Researcher: The target is the chaperone NapD from Pseudomonadota, or possibly one domain of it: MNICGILVHAHPEGFAAVEQRLLAIPGVEVHGISEEGRAVVTLEEDDEDQMADSMLAIQRLEGVLSASMIYHQREDEEPTKEETMS
The starting design is a 91-residue minibinder: SNIVELPIRKDGKEKIFRLRVAGNVVKNILLAGKSMQENGLEFTVDDVLLILELYRIARIKFGRRIGSPELEAEAERKYKEWKKQLDEFLQ
Where does it sit?

Modeller: Its first two helices lie across NapD's strands, covering target Leu7, Val40, Ile70 and Tyr71. Its third helix meets the target's tail around Pro79 and Glu82. All structures and outcomes here are computed, not measured in a lab.

Researcher: Is binding preserved, improved or reduced by changing binder asparagine 24 to arginine?

Modeller: Preserved, in the prediction. Asn24, in helix 1, has no stable contact, and arginine only grazes target Tyr71, His72, Gln73 and Thr80. We keep the starting design.

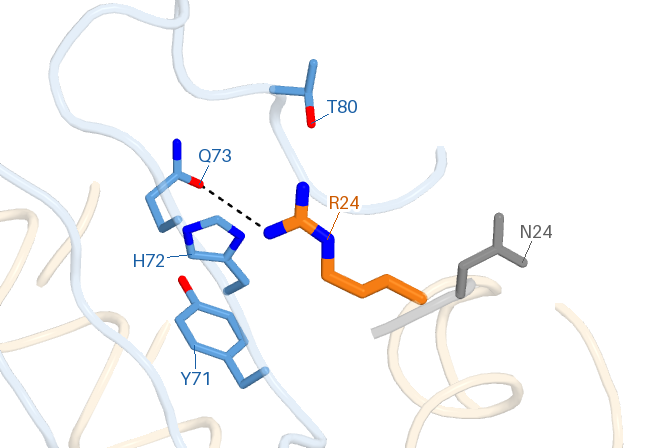
Asparagine 24 to arginine near target Tyr71, His72, Gln73 and Thr80, with the old side chain gray, the new one orange and target residues blue. In every panel, a dashed line is a polar contact in that particular model; some don't hold up in repeat predictions, and the text doesn't count them.

Researcher: Would leucine 54 to alanine be preferred over the start?

Modeller: Yes, it is predicted to bind better and becomes the best design so far. In helix 2, alanine reaches the same target residues as leucine: Gly5, Val40 and Ile70. Binder Asn28 gains a hydrogen bond to the target's Ile70 backbone, so the smaller side chain may let the helices settle more comfortably.

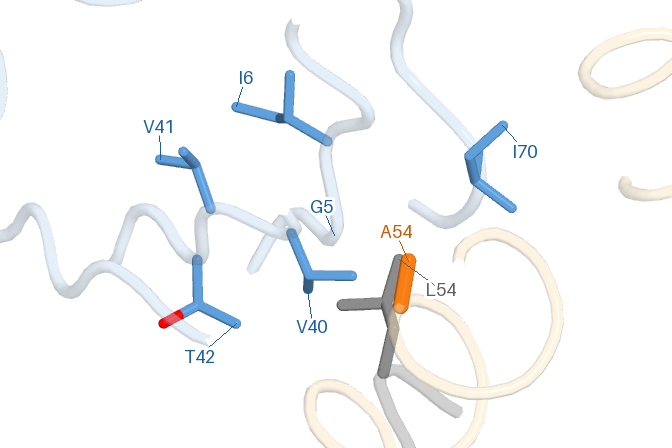
Leucine 54 to alanine near target Gly5, Val40 and Ile70.

Researcher: Leucine 41 to arginine with alanine 54 to valine: good idea or bad?

Modeller: Neither, really, as modelled binding holds steady. Val54 adds contacts with target Ile6 and Leu7, while loop residue 41 trades packing against target His9 for a positive charge near target Arg38. The effects might cancel. Neither substitution is kept.

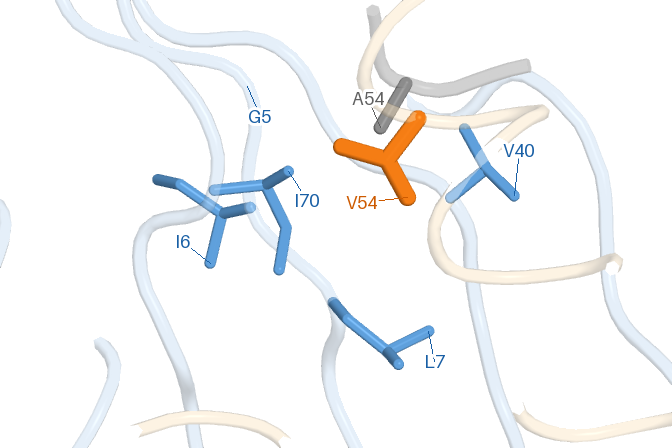
Alanine 54 to valine near target Gly5, Ile6, Leu7, Val40 and Ile70.

Researcher: Would glycine 23 to proline with aspartate 47 to tyrosine make binding worse or better?

Modeller: Better, by prediction, and both carry forward. Asp47, in helix 2, hydrogen-bonds to target His9 and forms a salt bridge with Arg38, whereas tyrosine rests against target Leu7 and Arg38. Pro23 makes no lasting contact but may stiffen the start of helix 1, where neighbouring Ala22 gains a backbone hydrogen bond to target Glu82. The credit can't be divided.

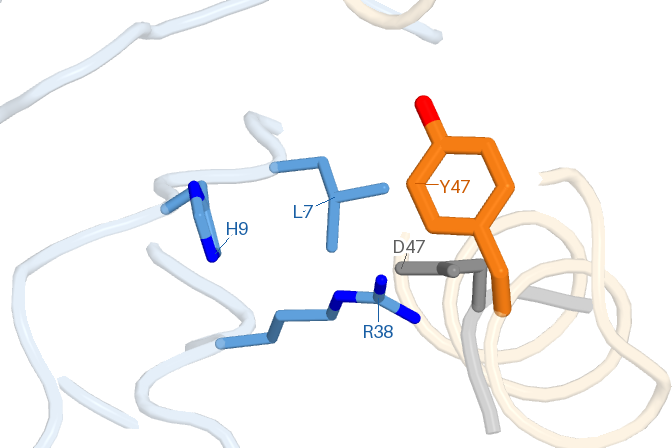
Aspartate 47 to tyrosine near target Leu7, His9 and Arg38.

Researcher: If we change tyrosine 47 to aspartate and lysine 78 to glutamate, do we lose affinity?

Modeller: Yes, predicted affinity falls sharply. Asp47 recovers its polar partners. But Lys78, in helix 3, lies against target Glu82 and bonds to the Glu83 backbone, and glutamate puts a like charge there. Binder Tyr55 also loses hold of that Glu82. Repulsion is plausible, though not isolated.

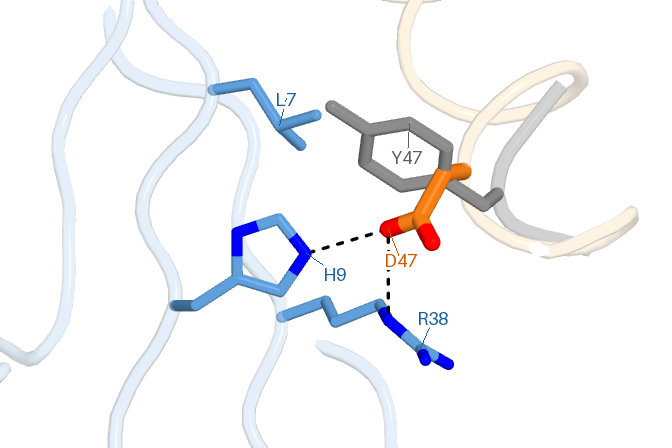
Tyrosine 47 to aspartate near target Leu7, His9 and Arg38.

Researcher: Would phenylalanine 62 to tyrosine with lysine 78 to glutamate hurt?

Modeller: Yes, it's predicted to hurt badly. Tyr62, in helix 2, keeps target Ile3, Gln73 and Glu75 and gains Met1, but loses Arg74 and Pro79. Glu78 has no stable partner, and binder Ala22 and Tyr55 release target Glu82. Both mutants containing Glu78 fare much worse, suggesting that the acidic tail disfavors it.

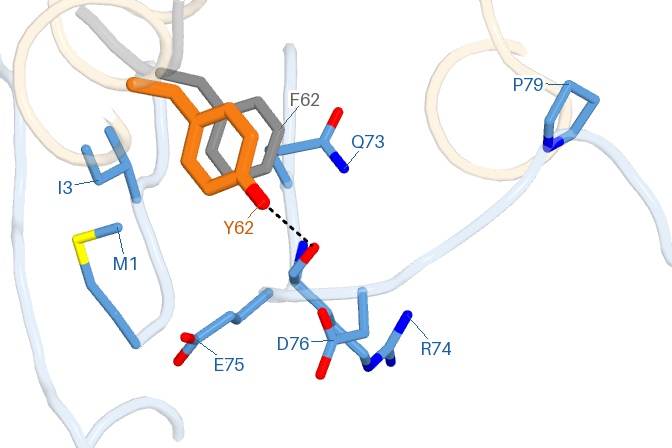
Phenylalanine 62 to tyrosine near target Met1, Ile3, Gln73, Arg74, Glu75 and Pro79.

Researcher: What happens to binding with arginine 20 to serine and methionine 36 to tryptophan?

Modeller: It is predicted to be preserved. Either residue at 20, in strand 2, only brushes target Glu82. Unlike Met36, tryptophan reaches from helix 1 to target Leu7, His9 and Arg38, but binder Tyr47 loses its contact with Arg38. One ring may simply displace another. The best design so far stands.

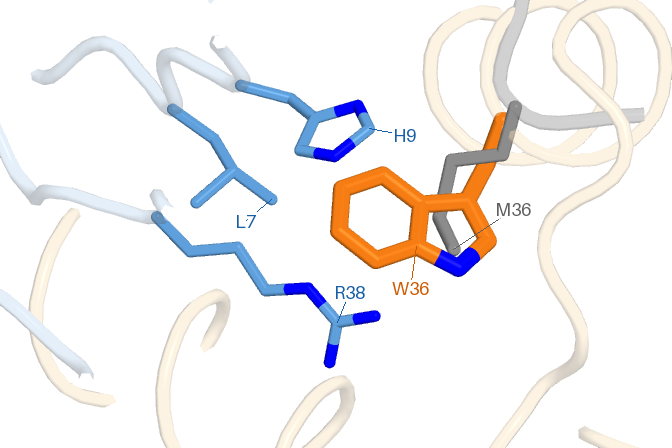
Methionine 36 to tryptophan near target Leu7, His9 and Arg38.

Researcher: Would valine 25 to leucine with glutamate 42 to aspartate be preferred?

Modeller: No, the best design so far is predicted to bind far better. Leu25, in helix 1, adds target Ile70 to valine's contact with Tyr71, and either acid at loop position 42 only skims target Arg38. These contacts don't explain the drop.

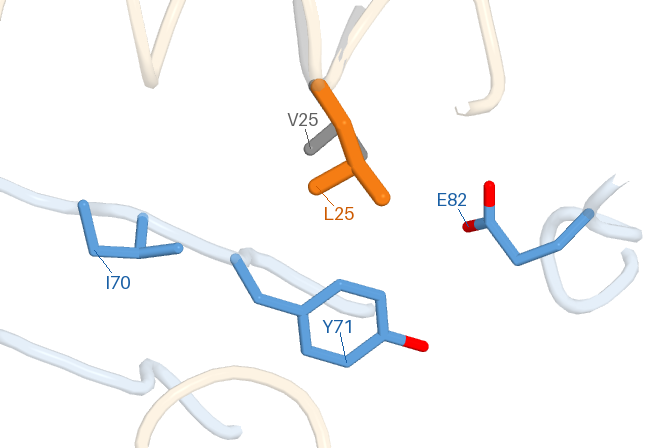
Valine 25 to leucine near target Ile70, Tyr71 and Glu82.

Researcher: Is arginine 65 to leucine with glutamate 81 to phenylalanine a good idea?

Modeller: A bad one, since modelled binding drops steeply. Leu65, in helix 2, keeps target Met1 and adds Ile3. Phe81, in helix 3, replaces a residue with no stable contact and hardly reaches target Ser86. The binder shifts, losing its hydrogen bonds from Ala22 to target Glu82 and from Asn28 to target Ile70. Either substitution could be responsible.

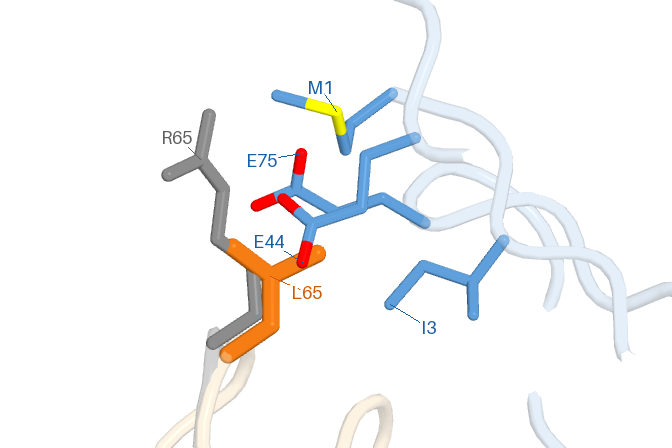
Arginine 65 to leucine near target Met1, Ile3, Glu44 and Glu75.

Researcher: Would alanine 22 to proline make it worse or better?

Modeller: Worse, in the model. This loop alanine bonds through its backbone to target Glu82. Proline touches target Thr80 instead, and it has no amide hydrogen to donate, which probably explains the lost bond. Binder Lys78 also loses its bond to the tail.

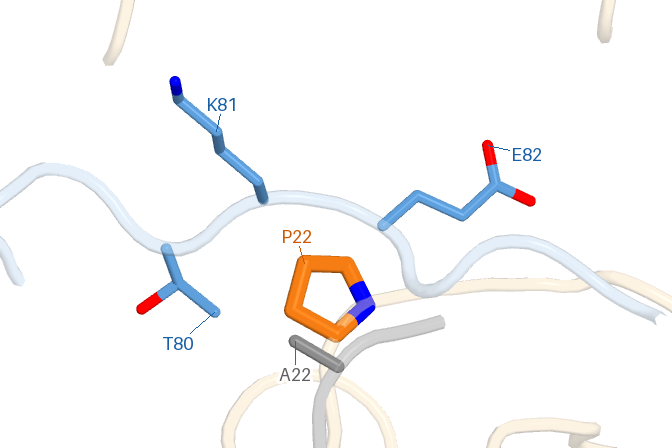
Alanine 22 to proline near target Thr80, Lys81 and Glu82.

Researcher: Do we lose affinity with asparagine 24 to arginine plus tyrosine 47 to aspartate?

Modeller: No, we are predicted to gain it, making this the best design so far. Where asparagine grazes target Thr80, Arg24 lies against Tyr71, hydrogen-bonds to Tyr71, Thr80 and the His72 backbone, and pairs with Glu77. Asp47 gives up target Leu7 but regains its bonds to His9 and Arg38. Arginine alone makes no difference in the starting design, so its surroundings may matter, but neither substitution is isolated here.

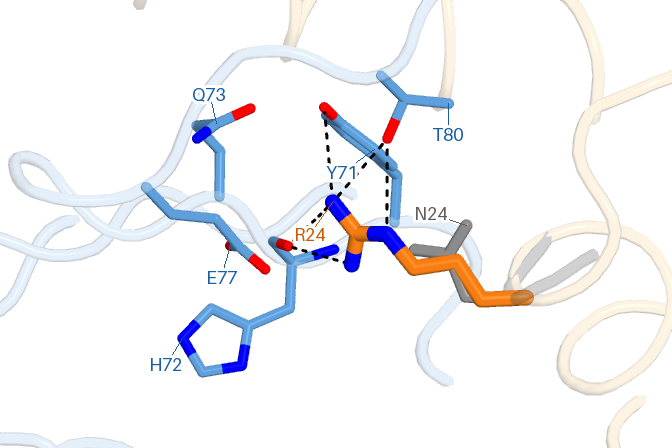
Asparagine 24 to arginine near target Tyr71, His72, Gln73, Glu77 and Thr80.

Researcher: Would tyrosine 55 to histidine with alanine 58 to glycine hurt?

Modeller: Yes, the predicted loss is large. Both sit in helix 2. Tyr55 spans target Tyr71 and Glu82, while the shorter histidine touches Ile70 and Tyr71 but misses Glu82. Gly58 loses alanine's faint contacts with target Cys4 and Gly5. Binder Ala22 also releases target Glu82, and binder Arg24 releases target Tyr71.

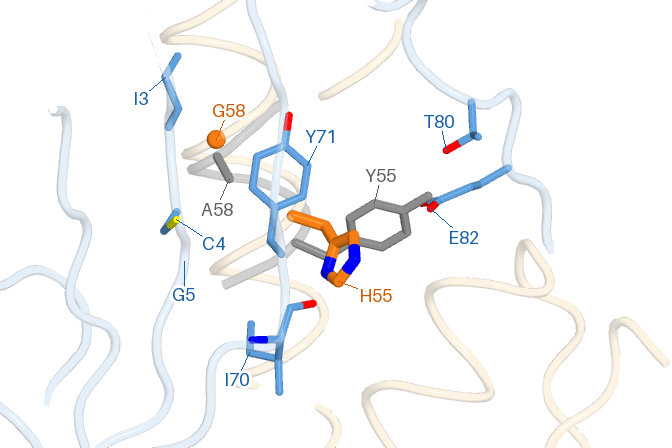
Tyrosine 55 to histidine and alanine 58 to glycine near target Ile3, Gly5, Ile70, Tyr71 and Glu82.

Researcher: How does binding respond to lysine 13 to valine with alanine 58 to glycine?

Modeller: The prediction is reduced binding. Position 13, in strand 2, has no lasting target contact either way. Gly58 again makes fewer light contacts, and binder Arg24 and Val25 lose target Tyr71. That points toward the glycine without proving it.

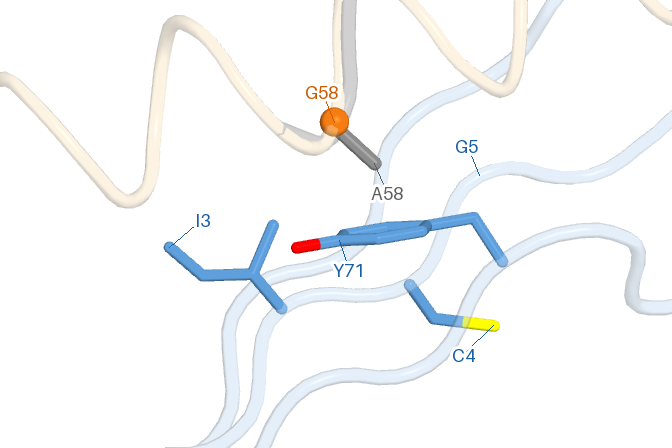
Alanine 58 to glycine near target Ile3, Cys4, Gly5 and Tyr71.

Researcher: Would alanine 22 to proline with aspartate 46 to glutamate be preferred?

Modeller: No, it is expected to bind worse. In helix 2, Asp46 scarcely reaches target Arg38, while the longer glutamate forms a salt bridge with it and bonds to Ser34, though close to the target's acidic Glu36. Pro22 again trades the bond to target Glu82 for contact with Thr80. Whatever glutamate offers, it doesn't rescue the proline mutant.

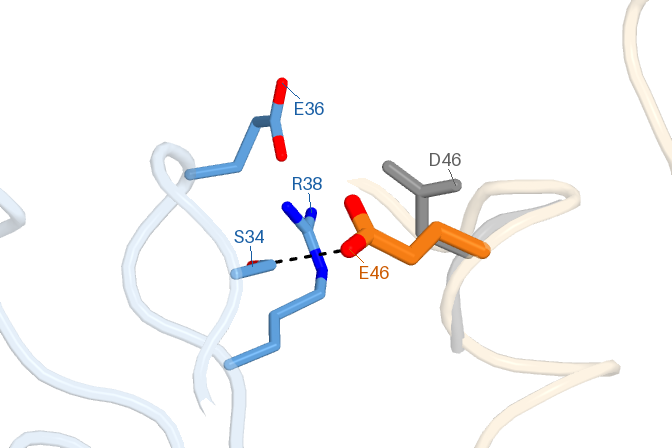
Aspartate 46 to glutamate near target Ser34, Glu36 and Arg38.

Researcher: And tyrosine 55 to histidine alone, good idea or bad?

Modeller: Bad, as computed binding drops. Histidine keeps target Tyr71 but loses both the packing and the hydrogen bond with Glu82. Binder Arg24 and Val25 lose Tyr71 too. Tyrosine's length and hydroxyl seem to tie the target's strand and tail together.

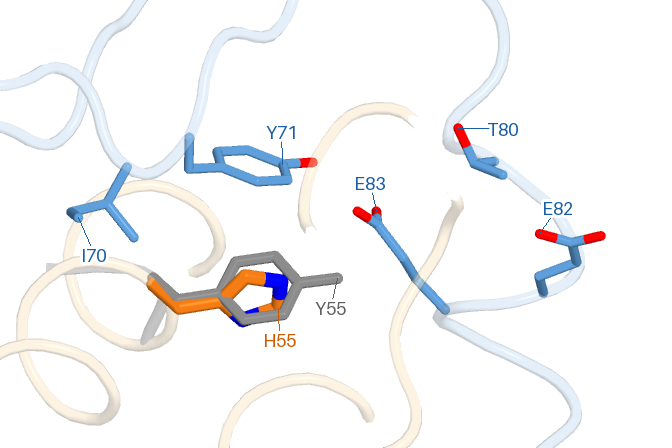
Tyrosine 55 to histidine near target Ile70, Tyr71 and Glu82.

Researcher: Would alanine 58 to glycine alone be worse or better?

Modeller: Worse, by prediction. Alanine only brushes target Ile3, Cys4, Gly5 and Tyr71, yet with glycine the Cys4 and Gly5 contacts go, and binder Arg24 and Val25 leave Tyr71. The methyl group may fill a small gap, and glycine may loosen the helix. Each substitution at 55 and 58 thus costs something alone, consistent with their larger joint loss.

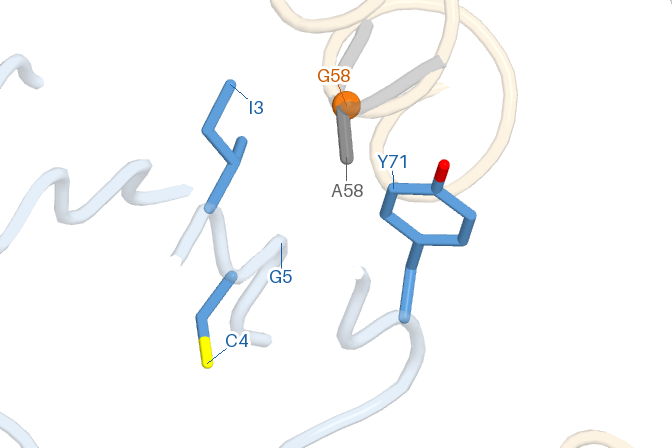
Alanine 58 to glycine near target Ile3, Cys4, Gly5 and Tyr71.

Researcher: Which design is best overall?

Modeller: The one carrying glycine 23 to proline, asparagine 24 to arginine and leucine 54 to alanine, with position 47 back at aspartate. It is predicted to bind far better than the start, with a confidently modelled interface: SNIVELPIRKDGKEKIFRLRVAPRVVKNILLAGKSMQENGLEFTVDDVLLILEAYRIARIKFGRRIGSPELEAEAERKYKEWKKQLDEFLQ

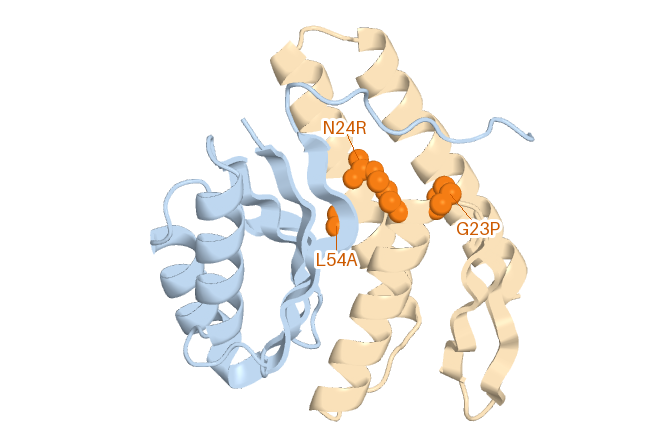
The final complex, with the target pale blue, the binder pale orange and side chains that differ from the start as orange spheres.

Researcher: What does this target want from a binder?

Modeller: Against its strands, the predictions favor a small side chain at binder position 54 and alanine over glycine at 58, with Leu50, Ile51 and Phe62 supplying bulkier hydrophobic contacts. At the edges, the favored design pairs Asp47 with target Arg38, Lys61 with target Glu29 and Glu44, and Arg24 with target Glu77, while Asn28 bonds to the target's Ile70 backbone.

At the acidic tail, they favor a free backbone amide at binder position 22, tyrosine at 55 and probably lysine at 78, all meeting target Glu82. They disfavor proline at 22, histidine at 55, glycine at 58 and, less certainly, glutamate at 78. Extra hydrophobic contact alone is no promise of better predicted binding, particularly when the hold on target Tyr71 or Glu82 slips.